The target is a bacterial flavodoxin.

Target sequence: MTGIVFGTSMGNTEEAANLIAANLGIDEVLNIADVTAAELNKYDNLIIGTSTWGSGDLQDDWDAFDWDGLNVQGKTVALFGMGDSSSYSDTYCDAMGIIYEKLSQKGANIVGAISSDGYEFDESKAVKDGKFVGLALDADNDSDKTEDRIKTWVEMIRPNFA

Starting minibinder sequence: LNISEELREILLEVLRDLRERPPDDEAHTVAVAKKYRKAVIKEMKVFPTSRMVYMAVAEFLEREGLDPGARETYLEALFRR

Predicted complex (target, then binder):
């Protein structure tokens, strides 16, 4: 059973989560503010979304979350993140990168890395070896690309969530 | 918190633009925040944390008499994606 879990402040990450859920046919869409680590531990696989706060900080609800209680060892996890590639070009989607490191340390099988081709930004903690560790989105500068980016990404990760 | 003269001038432009519409016009406030976001953030990089940036901007806007609701909407739009 796969759950989609998001942390959102302006609602953009929630909108992306709902669109991802619709494309995958997943019913379980949860706000991290409303769930516990114990509840998340019941899912076999997770798709985790976050926005970035300020100049590269973890979104508030994810920052308050009980990471120590989360068990993702050997689970398949995909990530998506919301950022502003123009105004915060040197910390673009940094919160997704922070969550990637936490989940890697916990033994998750993280899938869904994408090329950074076609993205304009200076620096991101979410980039490893020229690829985003998950789906990077930008409702402030590239909102017209969100649906196509999600559809393409969902088709790429669909085999991992069978 | 003390802000630079450069940031002060940018925030004064923010205030002039905000005051062109009623303070409860949230769409206008968000648009103004996005218009100046890059410039404000560039001048605030001297602060070690985003919370200090938030408080410095909030303090300035409060002293200039910006409506509390408009101030909250502006600050949310400045920092959140």
């Amino acid at each position: 059973m796969t759950g989609i879990v998001f942390g959102t402040s302006m609602g953009n990450t929630e909108e992306a989560a709902n669109l991802i859920a619709a494309n995958l046919g997943i019913d379980e869409v949860l706000n991290i503010a409303d769930v516990t680590a114990a509840e998340l531990n019941k899912y076999d696989n997770l798709i985790i979304g976050t926005s970035t706060w300020g100049s590269g900080d973890l979104q508030d609800d994810w920052d308050a979350f009980d990471w120590d209680g989360l068990n993702v060892q050997g689970k398949t996890v995909a990530l998506f993140g919301m950022g502003d590639s123009s105004s915060y070009s040197d910390t673009y989607c940094d919160a997704m990168g922070i969550i990637y490191e936490k989940l890697s340390q916990k033994g998750a099988n993280i899938v869904g890395a994408i090329s950074s081709d076609g993205y304009e930004f200076d620096e991101s903690k979410a980039v490893k070896d020229g690829k985003f560790v998950g789906l990077a989105l930008d409702a402030d500068n590239d909102s017209d690309k969100t649906e196509d980016r999600i559809k393409t990404w969902v088709e790429m990760i669909r085999p991992n969530f069978a | 918190l003390n802000i630079s003269e450069e940031l002060r001038e940018i925030l004064l432009e923010v205030l002039r633009d905000l005051r062109e519409r009623p303070p409860d016009d949230e769409a206008h406030t968000v648009a103004v925040a996005k218009k100046y976001r890059k410039a404000v953030i560039k001048e605030m990089k001297v602060f070690p944390t985003s919370r200090m940036v938030y408080m410095a901007v909030a303090e300035f806007l409060e002293r200039e008499g910006l409506d509390p609701g408009a101030r909250e909407t502006y600050l949310e739009a400045l920092f959140r994606r």

None of these binders has been made or tested, so every structure and binding effect is a prediction.

Q: The starting sequence is our first template, the design that each mutation is made on and compared with. E76N replaces the binder's Glu76, which lies in helix 4 and only grazes target Met10. Is this design predicted to gain or lose affinity?

A: It loses predicted affinity, and the template stays. No reliable bound structure emerges, so contacts cannot explain the loss, though asparagine's poor fit to helices may contribute.

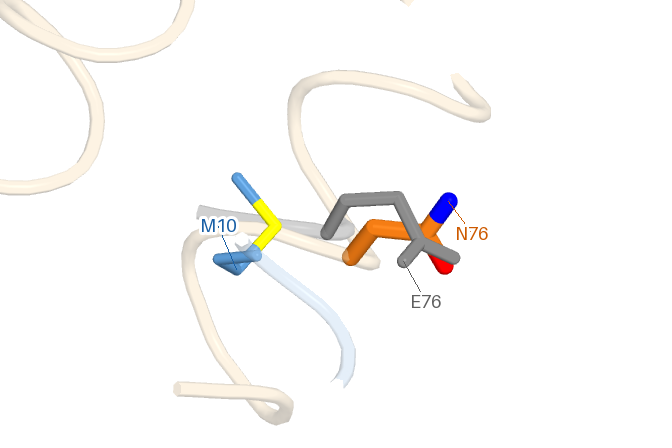
E76N beside target Met10, with the old side chain in gray, the new one in orange and the target's residues in blue. These views use one predicted model apiece and draw its polar contacts as dashes; the text follows the consensus of the predictions, so the two can differ.

Q: R81P changes the binder's last residue. Arg81 hydrogen-bonds to the backbone of target Thr52 and Gly54 and rests against Thr52, Trp53, Gly83, Asp84 and Tyr88. Where does this design land relative to the template?

A: On par in predicted binding, so it is not adopted. Proline touches only target Asp84 and Tyr88, which suggests that arginine's extra contacts bring little net benefit.

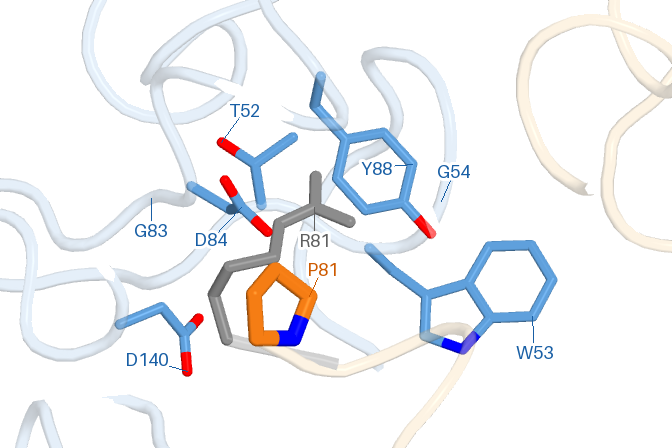
R81P among target Thr52, Trp53, Gly54, Asp84 and Tyr88.

Q: Binder Lys38, in helix 2, leans on target Ser87 and hydrogen-bonds to it through its own backbone. With K38E, is the binder expected to become less sticky?

A: Yes, less sticky in the prediction, and lysine stays. The binding arrangement is uncertain, but a new negative charge may be unwelcome on a helix facing target Asp84, Asp90 and Asp140.

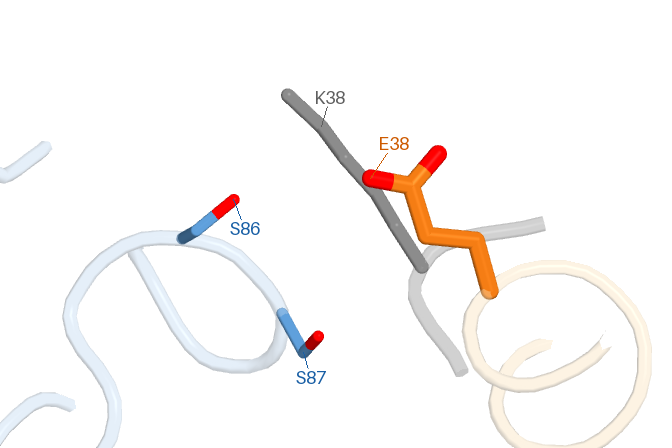
K38E beside target Ser86 and Ser87.

Q: Arg80, in the binder's tail, hydrogen-bonds to target Ser9, lies against Ser9, Met10 and Trp53, and forms a salt bridge with Asp60. Does R80E impair predicted binding?

A: No, it greatly improves predicted binding, and this design becomes the template. Glu80 hydrogen-bonds to target Thr8, Ser9 and Ser51 and to the backbone of Ser9 and Met10. Nearby, binder Ser50 gains a hydrogen bond to target Ser55, and binder Arg81 gains one to target Thr91.

In flavodoxins, the loop containing Thr8 to Met10 normally cradles the phosphate of the flavin cofactor. Its hydroxyls and backbone amides probably welcome a negative carboxylate enough to outweigh the lost salt bridge.

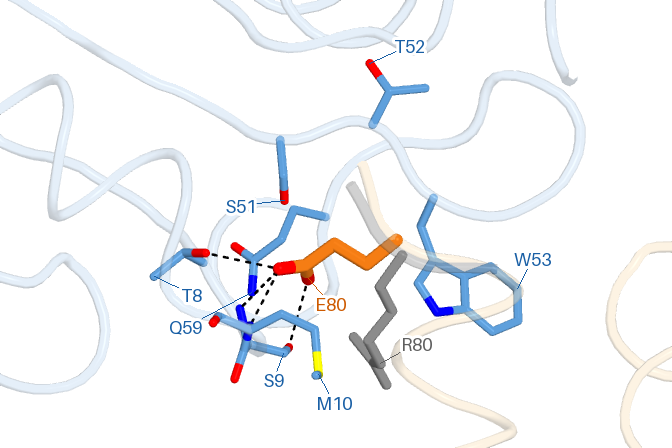
R80E among target Thr8, Ser9, Met10 and Ser51.

Q: Binder Phe79, at the end of helix 4, sits against target Trp53 and Gly54 and shares a backbone-to-backbone hydrogen bond with Gly54. Briefly: F79V and predicted binding?

A: The mutation impairs it, so phenylalanine stays. Valine keeps the hydrogen bond and the Trp53 contact but no longer packs against Gly54. It is probably too short to cover the same surface.

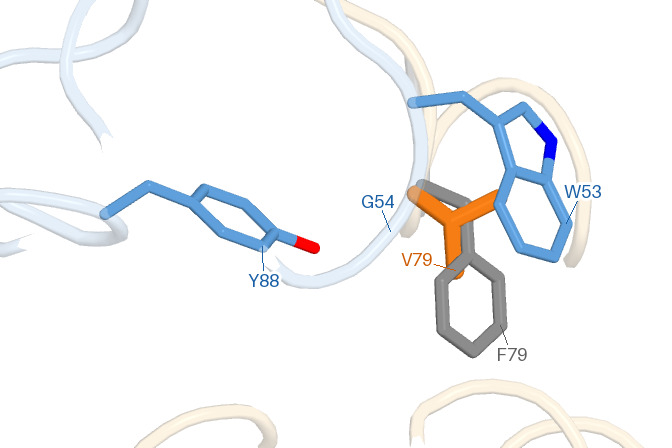
F79V beside target Trp53, Gly54 and Tyr88.

Q: K38V replaces the binder's lysine that touches and hydrogen-bonds to target Ser87. Could you say whether the binder is predicted to attach better than before?

A: No, it is predicted to attach less well, and the template stays. Valine still touches Ser87, but the backbone hydrogen bond is gone. Its branched shape may disturb the helix, and like glutamate it removes a positive charge near an acidic surface.

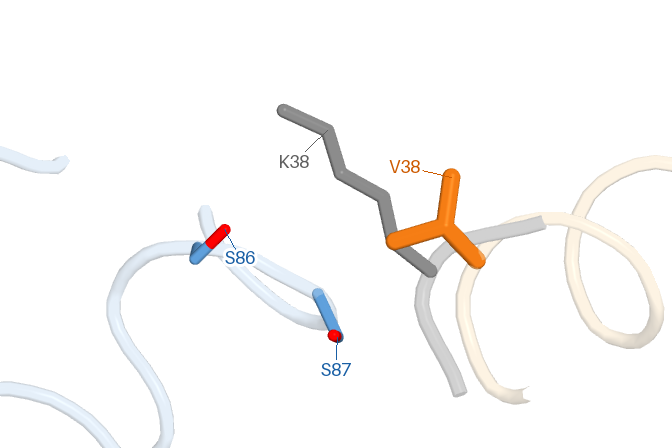
K38V beside target Ser86 and Ser87.

Q: In the current template, binder Glu76 rests against target Met10. Does the E76L design gain or lose predicted affinity?

A: Neither; predicted affinity is about unchanged, and glutamate stays. Leucine touches target Ser9 and Met10, and binder Ala77 also reaches Met10, while binder Phe79 loses its packing against target Gly54. These small shifts may cancel.

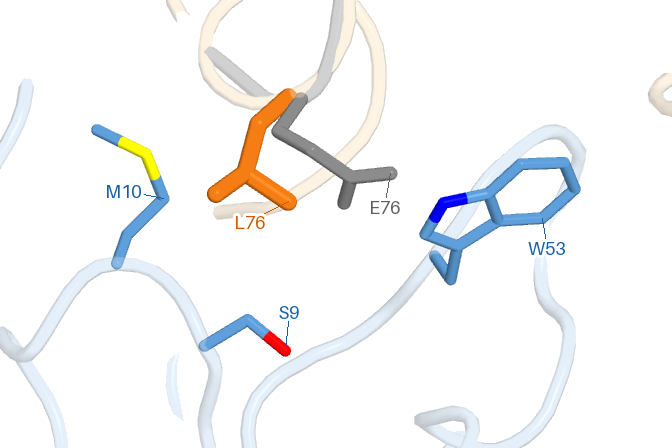
E76L beside target Ser9, Met10 and Trp53.

Q: F79Y adds a hydroxyl to the binder's ring that lies against target Trp53 and Gly54. Where does this design land relative to the template?

A: Far below it in predicted binding, so it is set aside. There is no dependable model of the complex to show why. The ring may occupy a snug site with no room or partner for a polar group.

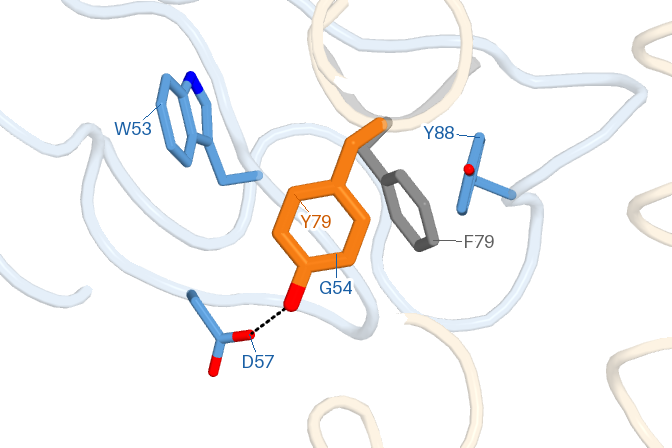
F79Y among target Trp53, Gly54, Asp57 and Tyr88.

Q: E76M puts a flexible, nonpolar side chain where the binder's glutamate meets target Met10. Is the binder expected to become less sticky?

A: No, about equally sticky in the prediction, and the template stays. Methionine keeps the Met10 contact, while binder Glu80 loses its packing against target Thr8. Glutamate, leucine and methionine all suit helices better than asparagine, so helix preference may matter more than charge here.

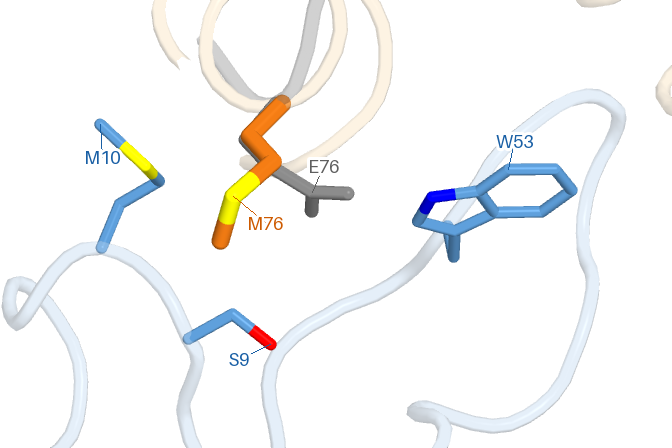
E76M beside target Ser9, Met10 and Trp53.

Q: Binder Lys45, in helix 2, forms a salt bridge with target Asp90. Does K45Y impair predicted binding?

A: No; predicted binding is left essentially intact, though the mutation is not kept. Tyrosine only brushes Asp90, so the salt bridge seems to contribute little, as is common for charge pairs exposed to water.

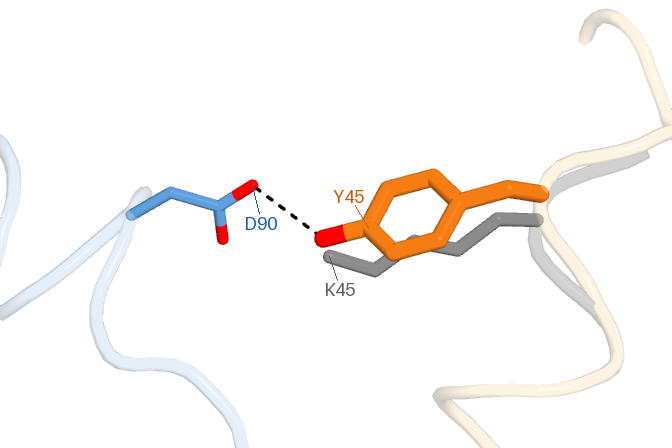
K45Y beside target Asp90.

Q: Binder Arg81 now hydrogen-bonds to target Thr91 and the backbone of Thr52 and Gly54, and lies against Thr52, Gly83, Asp84 and Tyr88. Briefly: R81E and predicted binding?

A: The mutation impairs it severely and is dropped. The binder cannot be placed with confidence, but repulsion from target Asp84 and Asp140 is a plausible cause. A charge that suits position 80 need not suit its neighbor.

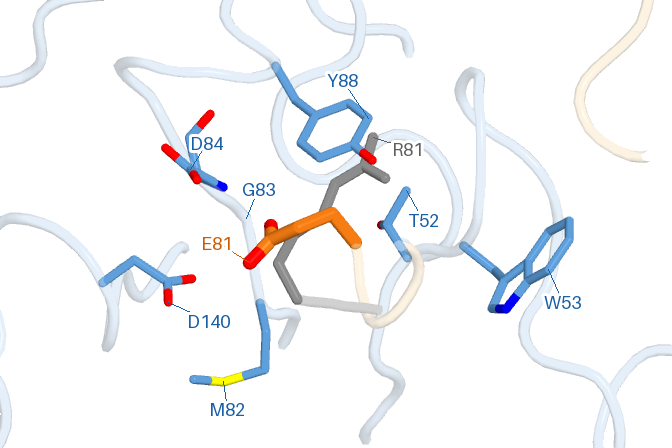
R81E, laid onto the template's pose, among target Thr52, Asp84, Tyr88 and Asp140.

Q: Binder Arg37, in helix 2, forms salt bridges with target Asp84 and Asp140 and rests on Ser87 and Tyr88. After R37K, is the binder predicted to attach better than before?

A: No, it is predicted to attach about as before, and arginine stays. Lysine keeps the same salt bridges and packing, suggesting that either positive side chain serves. Elsewhere, binder Ile41 takes over from Lys38 in packing against target Ser87, binder Lys34 loses its salt bridge with target Asp140, and binder Glu80 loses its hydrogen bond to target Thr8.

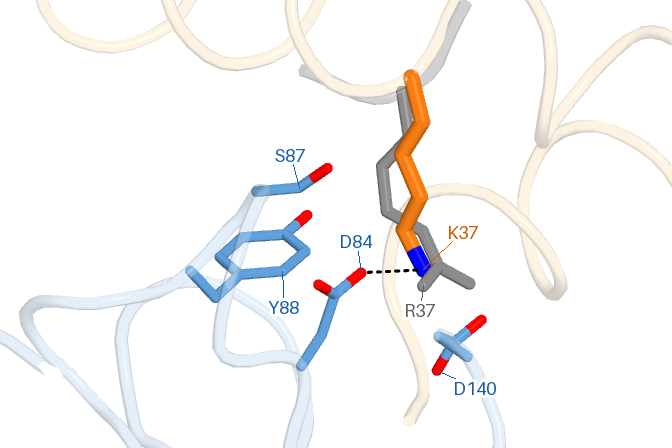
R37K among target Asp84, Ser87, Tyr88 and Asp140.

Q: R37Y swaps that same arginine, paired with target Asp84 and Asp140, for a neutral aromatic residue. Does this design gain or lose predicted affinity?

A: It loses a great deal of predicted affinity, and the template stays. No trustworthy bound structure is found. Set beside the lysine design, this suggests that these aspartates need a positive partner, although the ring's bulk may also hurt.

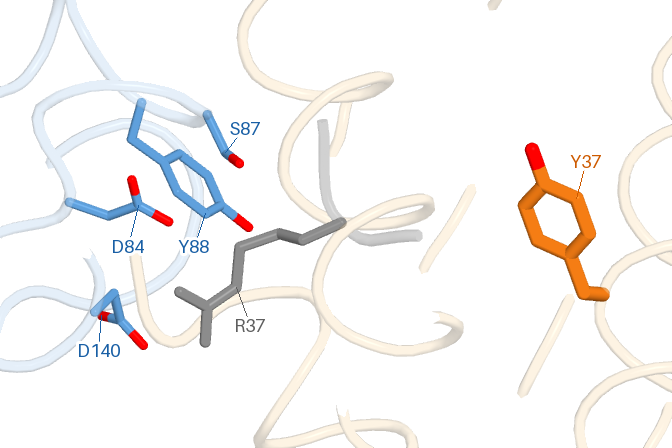
R37Y, laid onto the template's pose, among target Asp84, Ser87, Tyr88 and Asp140.

Q: F79R places a long, charged side chain where the binder's phenylalanine meets target Trp53 and Gly54. Where does this design land relative to the template?

A: Far below it in predicted binding, so phenylalanine stays. The new contacts are too uncertain to read. Taken together, valine, tyrosine and arginine suggest that this site prefers a side chain that is both large and wholly nonpolar.

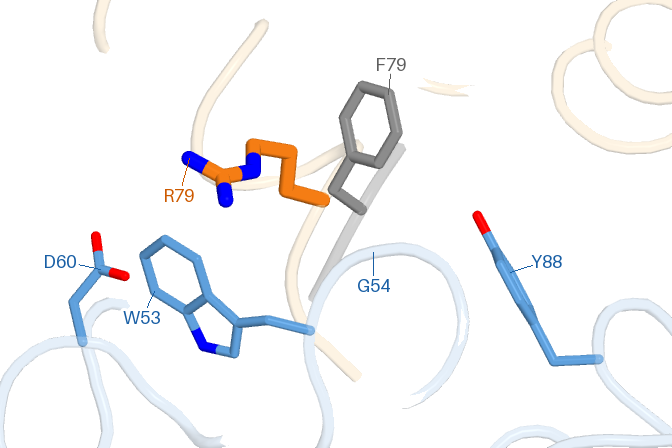
F79R among target Trp53, Gly54, Asp60 and Tyr88.

Q: R81P returns, this time on the template carrying Glu80. It removes the binder's arginine that hydrogen-bonds to target Thr52, Gly54 and Thr91. Is the binder expected to become less sticky?

A: No, it is predicted to become stickier, and this design is the new template. Proline rests on target Gly83, Asp84 and Tyr88 without those hydrogen bonds. Binder Ala77 gains contact with target Met10, and binder Ser50 loses a hydrogen bond to target Ser55.

The same mutation is neutral beside Arg80, so its effect depends on its neighbor. Perhaps a stiffer tail pays off only once Glu80 is anchored in the target's loop.

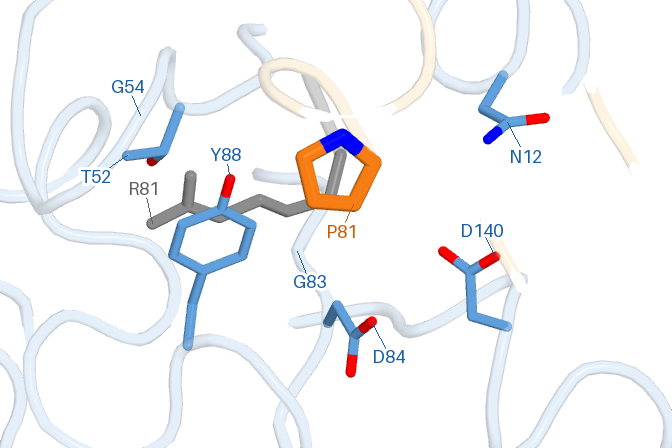
R81P among target Thr52, Gly54, Gly83, Asp84 and Tyr88.

Q: Binder Ile41, in helix 2, sits against target Tyr88. Does I41V, which trims it by one carbon, impair predicted binding?

A: No, it improves predicted binding, and the mutation is kept. Valine touches Tyr88 as isoleucine does, so the contacts do not explain the gain.

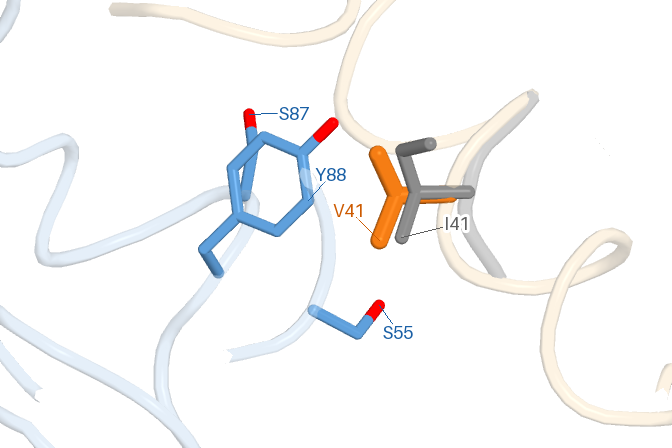
I41V beside target Ser55, Ser87 and Tyr88.

The best design overall carries I41V, R80E and R81P. It is predicted to bind far better than the starting design, with a confidently modelled interface.

Final sequence: LNISEELREILLEVLRDLRERPPDDEAHTVAVAKKYRKAVVKEMKVFPTSRMVYMAVAEFLEREGLDPGARETYLEALFEP

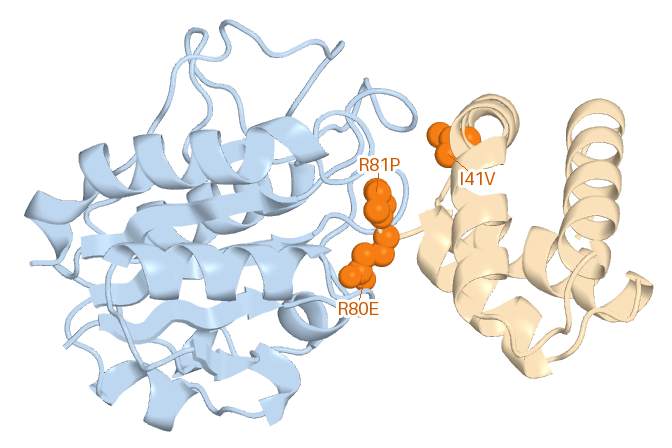
The final complex, with the target in pale blue, the binder in pale orange and the side chains that differ from the start as orange spheres.

The predictions favor a binder anchored at positions 80, 79 and 37. They call for glutamate at 80 to accept hydrogen bonds from target Thr8, Ser9, Met10 and Ser51, phenylalanine at 79 against target Trp53 and Gly54, and arginine or lysine at 37 to pair with target Asp84 and Asp140. In support, they favor lysine at 38 beside target Ser87, valine at 41 against target Tyr88, and proline at 81 once Glu80 is present.

Binder position 45 accepts tyrosine as well as lysine, and 76 accepts the helix-friendly glutamate, leucine or methionine. The predictions disfavor asparagine at 76, glutamate or valine at 38, and valine at 79. They weigh most heavily against tyrosine or arginine at 79, tyrosine at 37 and glutamate at 81.